# A nanobody against gamma-coat protein

The starting design was a 116-residue nanobody set against a mostly helical face of a eukaryotic gamma-coat protein, possibly a single domain of it. All structures and binding outcomes described here were computed, and none was measured.

Target sequence: MAQPYVKKDDDHDDELEYSPFMGIEKGAVLQEARVFNDAQVDPRRCSQVITKLLYLLNQGESFTKVEATEVFFSVTKLFQSKDTGLRRMVYLIIKELSPSSDEVIIVTSSLMKDMNSKIDMYRANAIRVLCRIIDGTLLTQIERYLKQAIVDKNPVVSSAALVSGLHLLKTNPEIVKRWSNEVQEGIQSRSALVQFHALALLHQIRQNDRLAVSKLVGSLTRGSVRSPLAQCLLIRYTSQVGPLCRLISILGTVSV

Starting nanobody: QVQLVESGGGLVRTGGSLRLSCAASGSLSKYYVIKWYRQAPGLQREWIATIFKSGRTSYASSVEGRFTGSRENEETVYLYLNNLEPEDTAVYYCEVFDLERHRSYWGQGTQVTVSS

In silico complex, binder last:
């Protein structure tokens, strides 16, 4: 029997809209979220509900302030769980809920505890979340811990701090500019990822000072940059300086 | 660090009412969320109510409409149990969560027994 001709599935666009979450409804998911209150945390169940909440938020679902606040405080108890998969989901939902100033102050103690965790994934994610939700006043209070994180021996942690510095530079440049020495240490890191992010952040800190940028480009073309990703950044940065400095940097980069 | 003491339990007939209290050894003002749980013999501890510092409340479906929680002052939280059923027989606990230590503090519980 010849296979019947099946119309080309224009439902491919409908299938892209179709997901395992099709038909989920905000009120039902908020009722499922009551599981966050259970005396014993079930990490798989809680992670599934957080995933549904993240899906709704990603689709632009509108949560009232009351709904968002109740979800926020329900998930903070999940910090008692040792399940690393669940903890990653807690960091994500706190960030996506866009907590109010009062909620940020409250959760900061939990995130600060995680910044001192023996688990590097906890330290790195706590830094990322905290830096995305705090204001300049709170940033000043925790600045010392962020500077220490930039020079953390674990490249996952130092990379997270450097990436967070890039985000914070847009809103709090005077604070982040004070971190230049710590960031400069990252350029000499054996980790290509740390070197890449350190170079990116240091350039952004100094980009409005043409002399400082020229010195940075000059010193880096003399062979201190070995990561291919960092070399790509160096080439981009040389294109941002004057033609003569660009020529000198290109000749140095190509000969290496 | 904070000590919690539940009270107000006792024996009551079906359809009856009780008021449970949770008294703290210090201020509850630093705890944004205070919760009530219950545990029947041989079962897991069950969440039943959450009371936010704002006064907002949330309830498990098994008690919604019958139980009412309130934070009336900085040292005490109440749970009003109305229209009680034999299934509500349990030891009732209050709980606070210490965000800095990622740790719950519990009271010793108060027994509620609902007779037919």
């Amino acid at each position: 029997m010849a296979q019947p001709y099946v119309k080309k599935d224009d439902d491919h666009d409908d299938e892209l809209e179709y997901s395992p979450f099709m038909g989920i409804e905000k009120g039902a998911v908020l009722q499922e979220a009551r599981v966050f209150n259970d005396a014993q945390v079930d990490p798989r169940r809680c992670s599934q509900v957080i995933t549904k909440l993240l899906y709704l938020l990603n689709q632009g679902e509108s949560f009232t302030k009351v709904e968002a606040t109740e979800v926020f405080f329900s998930v903070t108890k999940l910090f008692q769980s040792k399940d690393t998969g669940l903890r990653r989901m807690v960091y994500l939902i706190i960030k996506e809920l866009s907590p109010s100033s009062d909620e940020v102050i409250i959760v900061t103690s939990s995130l600060m505890k995680d910044m001192n965790s023996k688990i590097d994934m906890y330290r790195a994610n706590a830094i990322r979340v905290l830096c995305r939700i705090i204001d300049g006043t709170l940033l000043t209070q925790i600045e010392r811990y962020l500077k220490q994180a930039i020079v953390d021996k674990n490249p996952v942690v130092s990379s997270a701090a450097l990436v967070s510095g890039l985000h914070l530079l847009k809103t709090n440049p005077e604070i982040v500019k004070r971190w230049s020495n710590e960031v400069q240490e990252g350029i000499q890191s054996r980790s290509a990822l740390v070197q890449f992010h350190a170079l990116a952040l240091l350039h952004q800190i100094r980009q409005n000072d043409r002399l400082a940028v020229s010195k940075l480009v000059g010193s880096l073309t003399r062979g201190s940059v070995r990561s291919p990703l960092a070399q790509c950044l160096l080439i981009r940065y040389t294109s941002q300086v004057g033609p003569l400095c660009r020529l000198i940097s290109i000749l140095g980069t190509v000969s290496v | 660090q904070v000590q919690l003491v539940e009270s107000g339990g006792g024996l009551v007939r079906t359809g009856g009412s009780l008021r449970l209290s949770c008294a703290a050894s210090g201020s509850l003002s630093k705890y944004y969320v205070i919760k009530w749980y219950r545990q029947a013999p041989g079962l897991q501890r069950e969440w039943i109510a959450t009371i936010f510092k704002s006064g907002r409340t949330s309830y498990a479906s098994s008690v919604e409409g019958r139980f009412t929680g309130s934070r009336e002052n900085e040292e005490t939280v109440y749970l009003y149990l109305n229209n009680l059923e034999p299934e509500d027989t349990a030891v009732y606990y209050c709980e606070v969560f210490d965000l800095e230590r990622h740790r719950s503090y519990w009271g010793q519980g108060t027994q509620v027994t609902v007779s037919s």

Residues are numbered sequentially along each chain, without an antibody numbering scheme. The nanobody used all three CDRs and part of its framework. Framework residues Y37, R45 and W47 lay against the target's R34, N37 and A39. Y32 and V33 of CDR1 and F52 of CDR2 gathered around the target's F73, while the binder's R56 paired with the target's E70. In CDR3, E95 formed a salt bridge with the target's K77, and F97, L99, E100 and H102 spread over the target's helices at T76 to Q80 and I106 to K113.

Each step made one or two replacements in the template, meaning the best design up to that point, and was compared with it.

1. When Y32V and R101Y were introduced together, the predicted complex was much weaker. Y32 in CDR1 had packed on the target's F73 and I106, whereas R101 in CDR3 only grazed the target's K113. The variant could not be placed on the target with confidence, so its contacts are unknown. Valine is probably too short to cover the hydrophobic surface that a tyrosine ring reaches, but the two effects could not be separated.

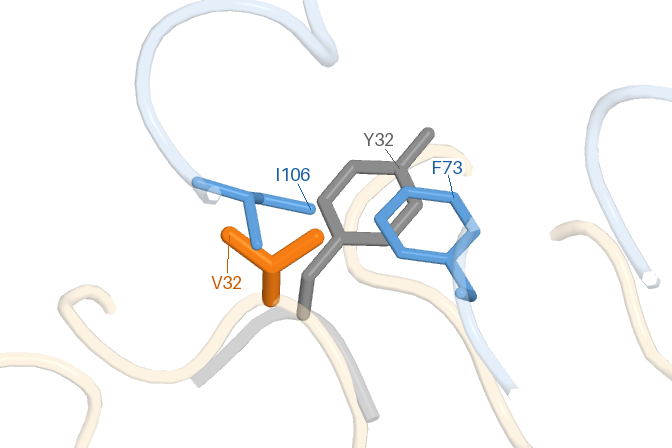
Y32V beside the target's F73 and I106, with the old side chain in gray, the new one in orange and target residues in blue. These views use one predicted model apiece and draw its polar contacts as dashes; some don't hold up in repeat predictions, and the text doesn't count them.

2. E95D, in CDR3, strongly disfavored binding in the prediction. The glutamate had formed a salt bridge with the target's K77, and with aspartate no reliable binding mode emerged. Aspartate keeps the negative charge but is one methylene shorter, which suggests that the carboxylate's reach mattered as well as its charge.

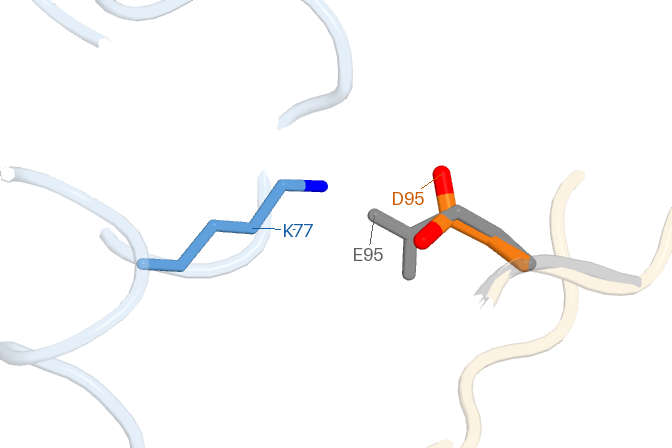
E95D and the target's K77, with the variant laid onto the template's pose.

3. The L99R variant showed greatly reduced predicted binding. This CDR3 leucine had rested on the target's T76 and I106, with its backbone hydrogen-bonded to the target's S110. The arginine variant had no dependable pose. A long, charged side chain was likely a poor fit for a largely nonpolar spot, where it would have to shed water with little in return.

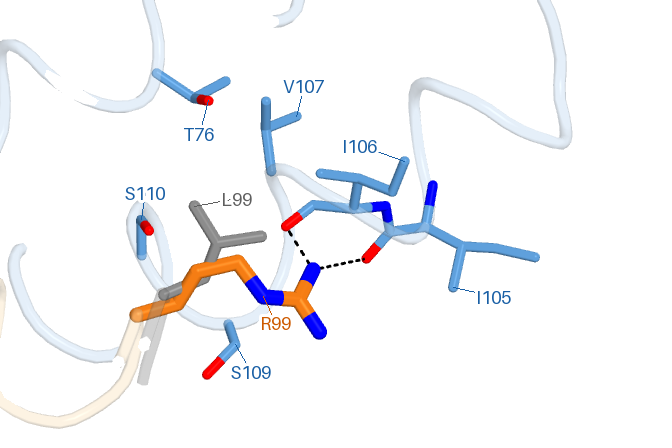
L99R among the target's T76, I105, I106, V107, S109 and S110.

4. After F52Y, predicted binding was far better than the template's, and the variant became the new template. This CDR2 residue packed on the target's E70 and F73 both before and after, so the contacts do not account for the gain. Tyrosine keeps the aromatic ring and adds a hydroxyl, which might suit a partly polar surface, although no new hydrogen bond was seen.

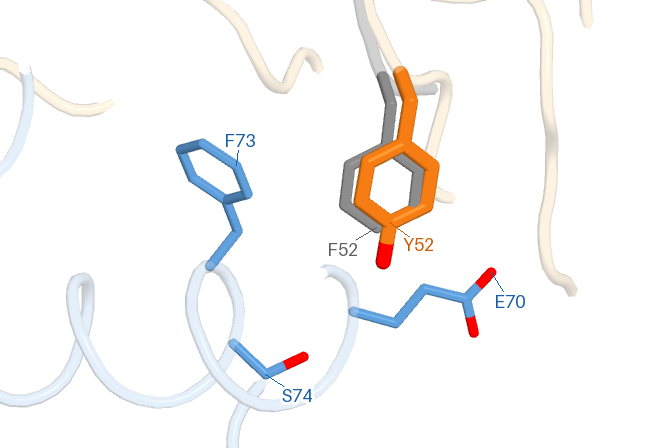
F52Y next to the target's E70, F73 and S74.

5. With E95L and R101Y adopted together in CDR3, the target was expected to be held much more weakly. Leucine cannot reproduce E95's salt bridge to the target's K77, while R101 had only brushed the target's K113. The placement of this variant was uncertain. Losing the bridge is a plausible cause, particularly as the binder's own K35 lay close to K77 and an acid would help offset the two positive charges. R101Y was also present in step 1, however, and may have contributed both times.

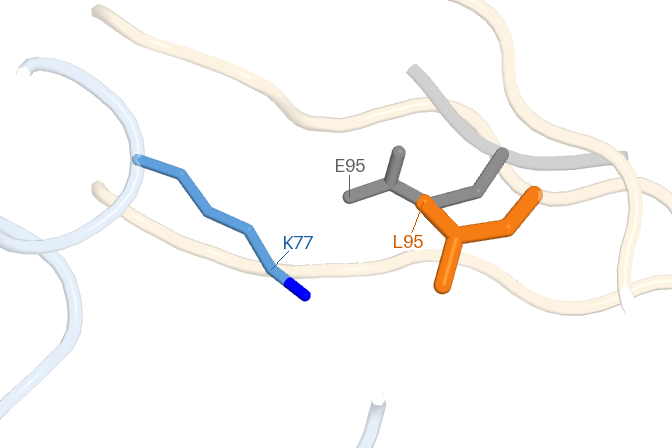
E95L beside the target's K77.

6. When R56K was introduced in CDR2, the modelled complex was much weaker. Arginine had packed on the target's V66 and E70 and formed a salt bridge with E70. Lysine lost the bridge and kept only a faint contact with V66. The hydrogen bond from the binder's Y59 backbone to the target's R34 also disappeared. Positive charge alone was apparently insufficient, perhaps because arginine's longer reach and broad guanidinium group were needed to engage E70 and steady the loop.

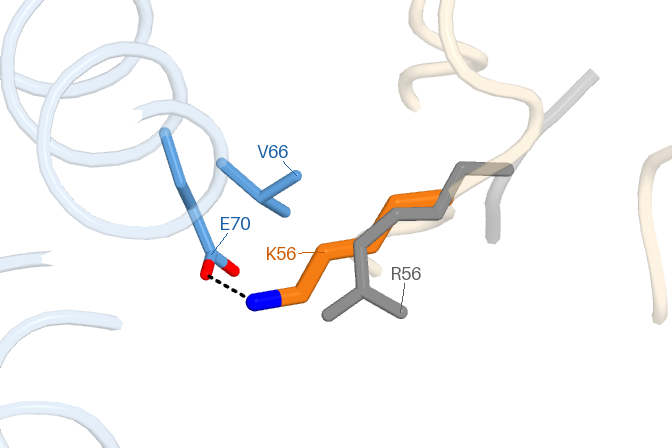
R56K with the target's V66 and E70.

7. S104R, toward the end of CDR3, was computed to disfavor binding heavily. In this template the serine made only marginal contact with the target's K77 and Q80, yet the arginine variant had no trustworthy pose. So little contact was at stake that the new side chain is the likelier cause. It may have crowded the interface or brought another positive charge too near K77.

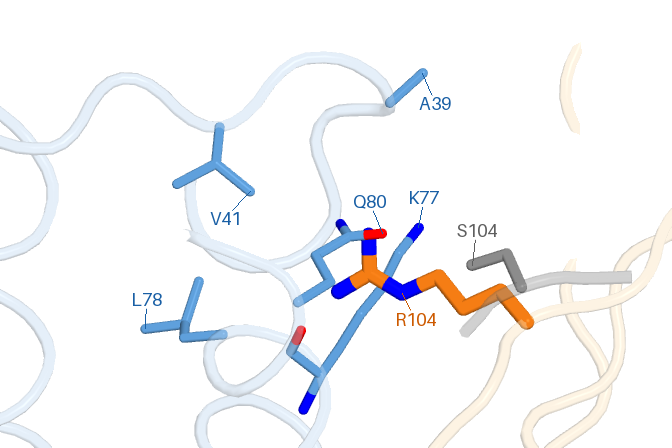
S104R near the target's A39, V41, K77, L78 and Q80, with the variant laid onto the template's pose.

8. The variant carrying E95W and H102E, both in CDR3, showed sharply reduced predicted binding. E95 had paired with the target's K77. H102 had packed on the target's F79, S110 and K113 and hydrogen-bonded to the backbone of S110. The variant did not settle into a credible complex. Tryptophan put a bulky neutral ring in place of the lysine's partner, and glutamate gave up histidine's ring and its ability to donate a hydrogen bond. Either could have been costly.

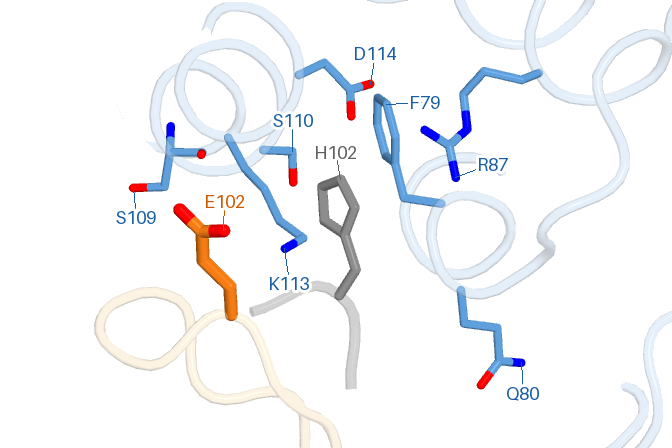
H102E among the target's F79, Q80, R87, S109, S110, K113 and D114, with the variant laid onto the template's pose.

9. After F97L and L99K in CDR3, modelled binding was far worse than the template's. F97 had lain against the target's K77, F79 and Q80, while L99 packed on the target's I106 and made its backbone hydrogen bond to S110. No convincing pose remained. Lysine at 99 probably met the same difficulty as arginine in step 3, though the smaller, nonaromatic side chain at 97 may share the responsibility.

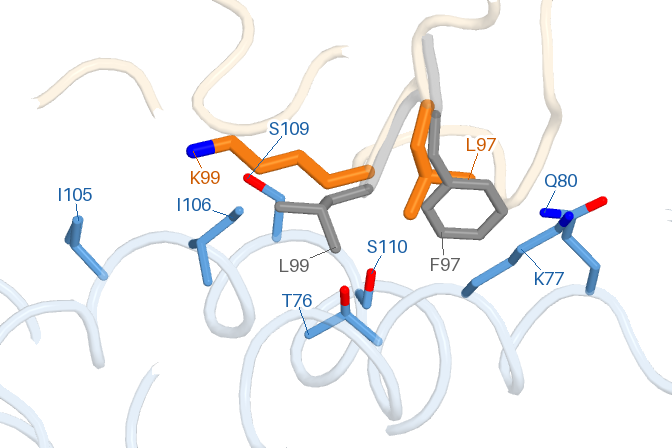
F97L and L99K against the target's T76, K77, Q80, I105, I106, S109 and S110.

10. With K35M in CDR1 and F97L in CDR3, the target was predicted to be held far more weakly. K35 had hydrogen-bonded to the target's N37 while sitting near the like-charged K77, and F97 had covered the target's K77, F79 and Q80. The variant's position on the target was unresolved. Methionine would remove the repulsion but also the hydrogen bond, and leucine offers less flat surface than phenylalanine. Any electrostatic relief seems to have been outweighed, though neither replacement was tested alone.

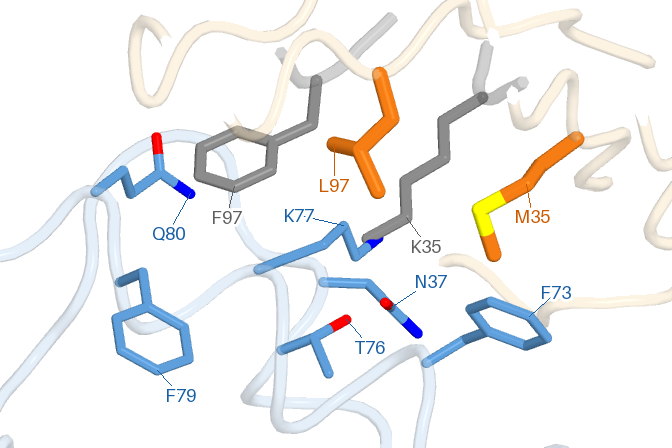
K35M and F97L with the target's N37, F73, T76, K77, F79 and Q80.

11. When H102R and R103E were introduced in CDR3, the predicted complex was tighter, and both were carried forward in the template. Like histidine, R102 packed on the target's F79 and hydrogen-bonded to the backbone of S110. It gave up the packing on S110 and K113, but added a further hydrogen bond to S110 and a salt bridge with the target's D114, at the price of approaching the target's positive R87. Nearby, the binder's L99 gained packing on V107 and S110, while its F97 lost contact with F79. Position 103 had no lasting contact with the target before or after. The bridge to D114 is an attractive explanation, but the charge reversal at 103 may have helped indirectly.

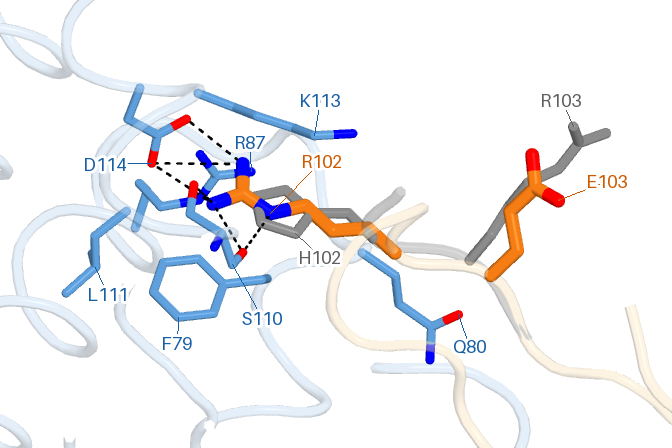
H102R and R103E, shown with the target's F79, Q80, R87, S110, L111, K113 and D114.

12. Y32D in CDR1 together with E100V in CDR3 strongly disfavored predicted binding. Y32 had packed on the target's F73 and I106. In this template E100 packed on the target's K113 and hydrogen-bonded to it through its own backbone. The variant could not be positioned reliably. Aspartate put a small charged group against a hydrophobic patch, and the branched valine may have altered the loop's backbone while removing a negative charge near K113.

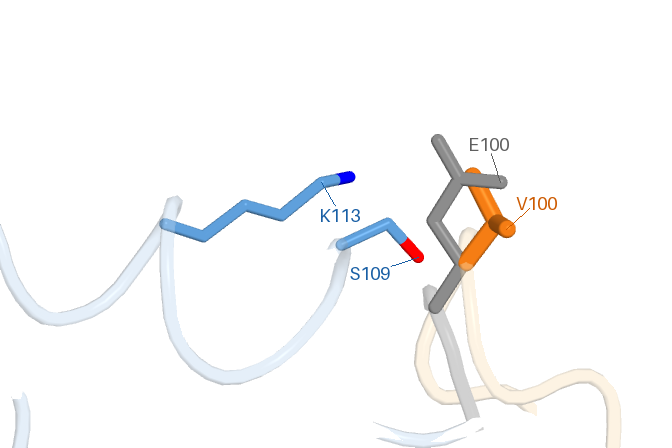
E100V beside the target's S109 and K113, with the variant laid onto the template's pose.

13. The variant with Y52I in CDR2 and R102Y in CDR3 showed greatly reduced binding in the prediction, with no well-defined pose. Isoleucine removed the ring that had lain on the target's E70 and F73. Tyrosine at 102 might still pack on the target's F79, but could not replace arginine's salt bridge to D114. Both losses are plausible causes, and their shares are unknown.

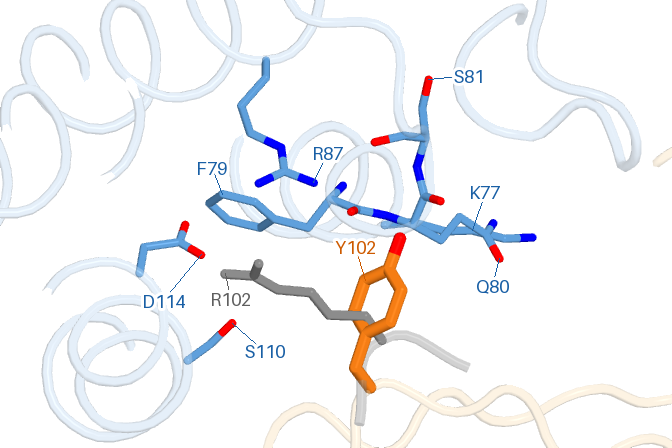
R102Y among the target's K77, F79, Q80, S81, R87, S110 and D114, with the variant laid onto the template's pose.

14. After Y32D alone, predicted binding was worse than the template's. The aspartate lost tyrosine's packing on the target's F73 and only skimmed I106. The binder's L99 also lost its backbone hydrogen bond to S110, and its R102 came close to the target's like-charged K113. The ring in CDR1 therefore seems to have helped seat CDR3 as well as covering the hydrophobic patch. The drop was smaller than in step 12, suggesting that E100V had added a cost there.

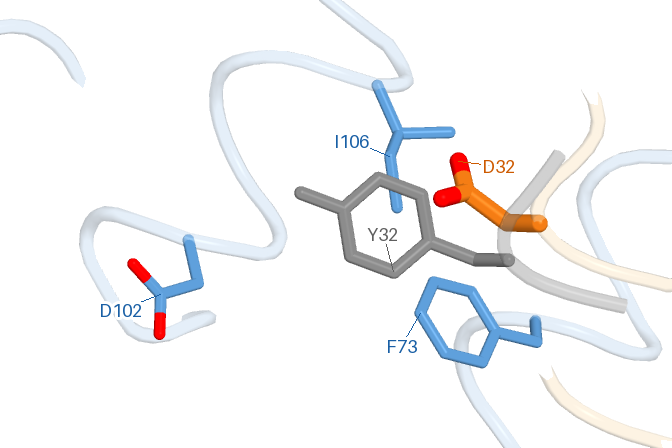
Y32D with the target's F73, D102 and I106.

The best design overall was the template from step 11, carrying F52Y, H102R and R103E. Its interface was modelled with confidence, and its predicted binding was far better than that of the starting design.

Final nanobody: QVQLVESGGGLVRTGGSLRLSCAASGSLSKYYVIKWYRQAPGLQREWIATIYKSGRTSYASSVEGRFTGSRENEETVYLYLNNLEPEDTAVYYCEVFDLERRESYWGQGTQVTVSS

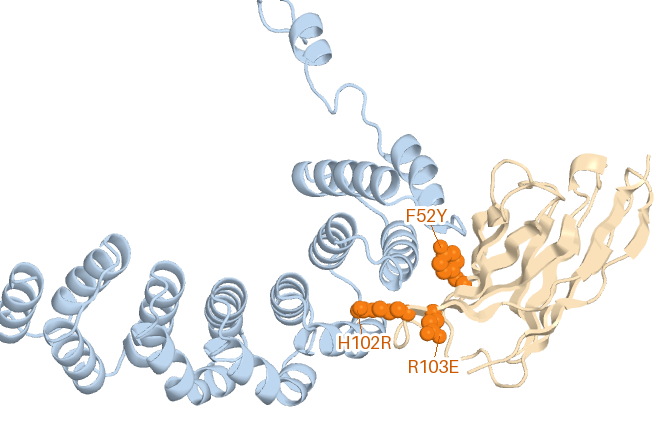
The whole final complex, with the target in pale blue, the binder in pale orange and the side chains that differ from the start as orange spheres.

For this target, the predictions favor a binder that covers the hydrophobic surface around F73 and I106 and meets the nearby charges with side chains of sufficient reach. On the binder, that means an aromatic ring at 32, tyrosine in preference to phenylalanine at 52, and a nonpolar residue such as leucine at 99. Glutamate at 95 suits the target's K77, and arginine at 56 suits its E70. Arginine at 102, favored together with E103, reaches the target's S110 and D114. The binder's K35, F97 and E100 seem worth keeping, though they were replaced only in pairs, and the framework contacts with the target's R34, N37 and A39 went untested.

The predictions argue against shortening the salt-bridge partners at binder positions 56 and 95 even when charge is preserved, against an acid at 32 or a basic residue at 99, and against a large positive side chain at 104, near the target's K77.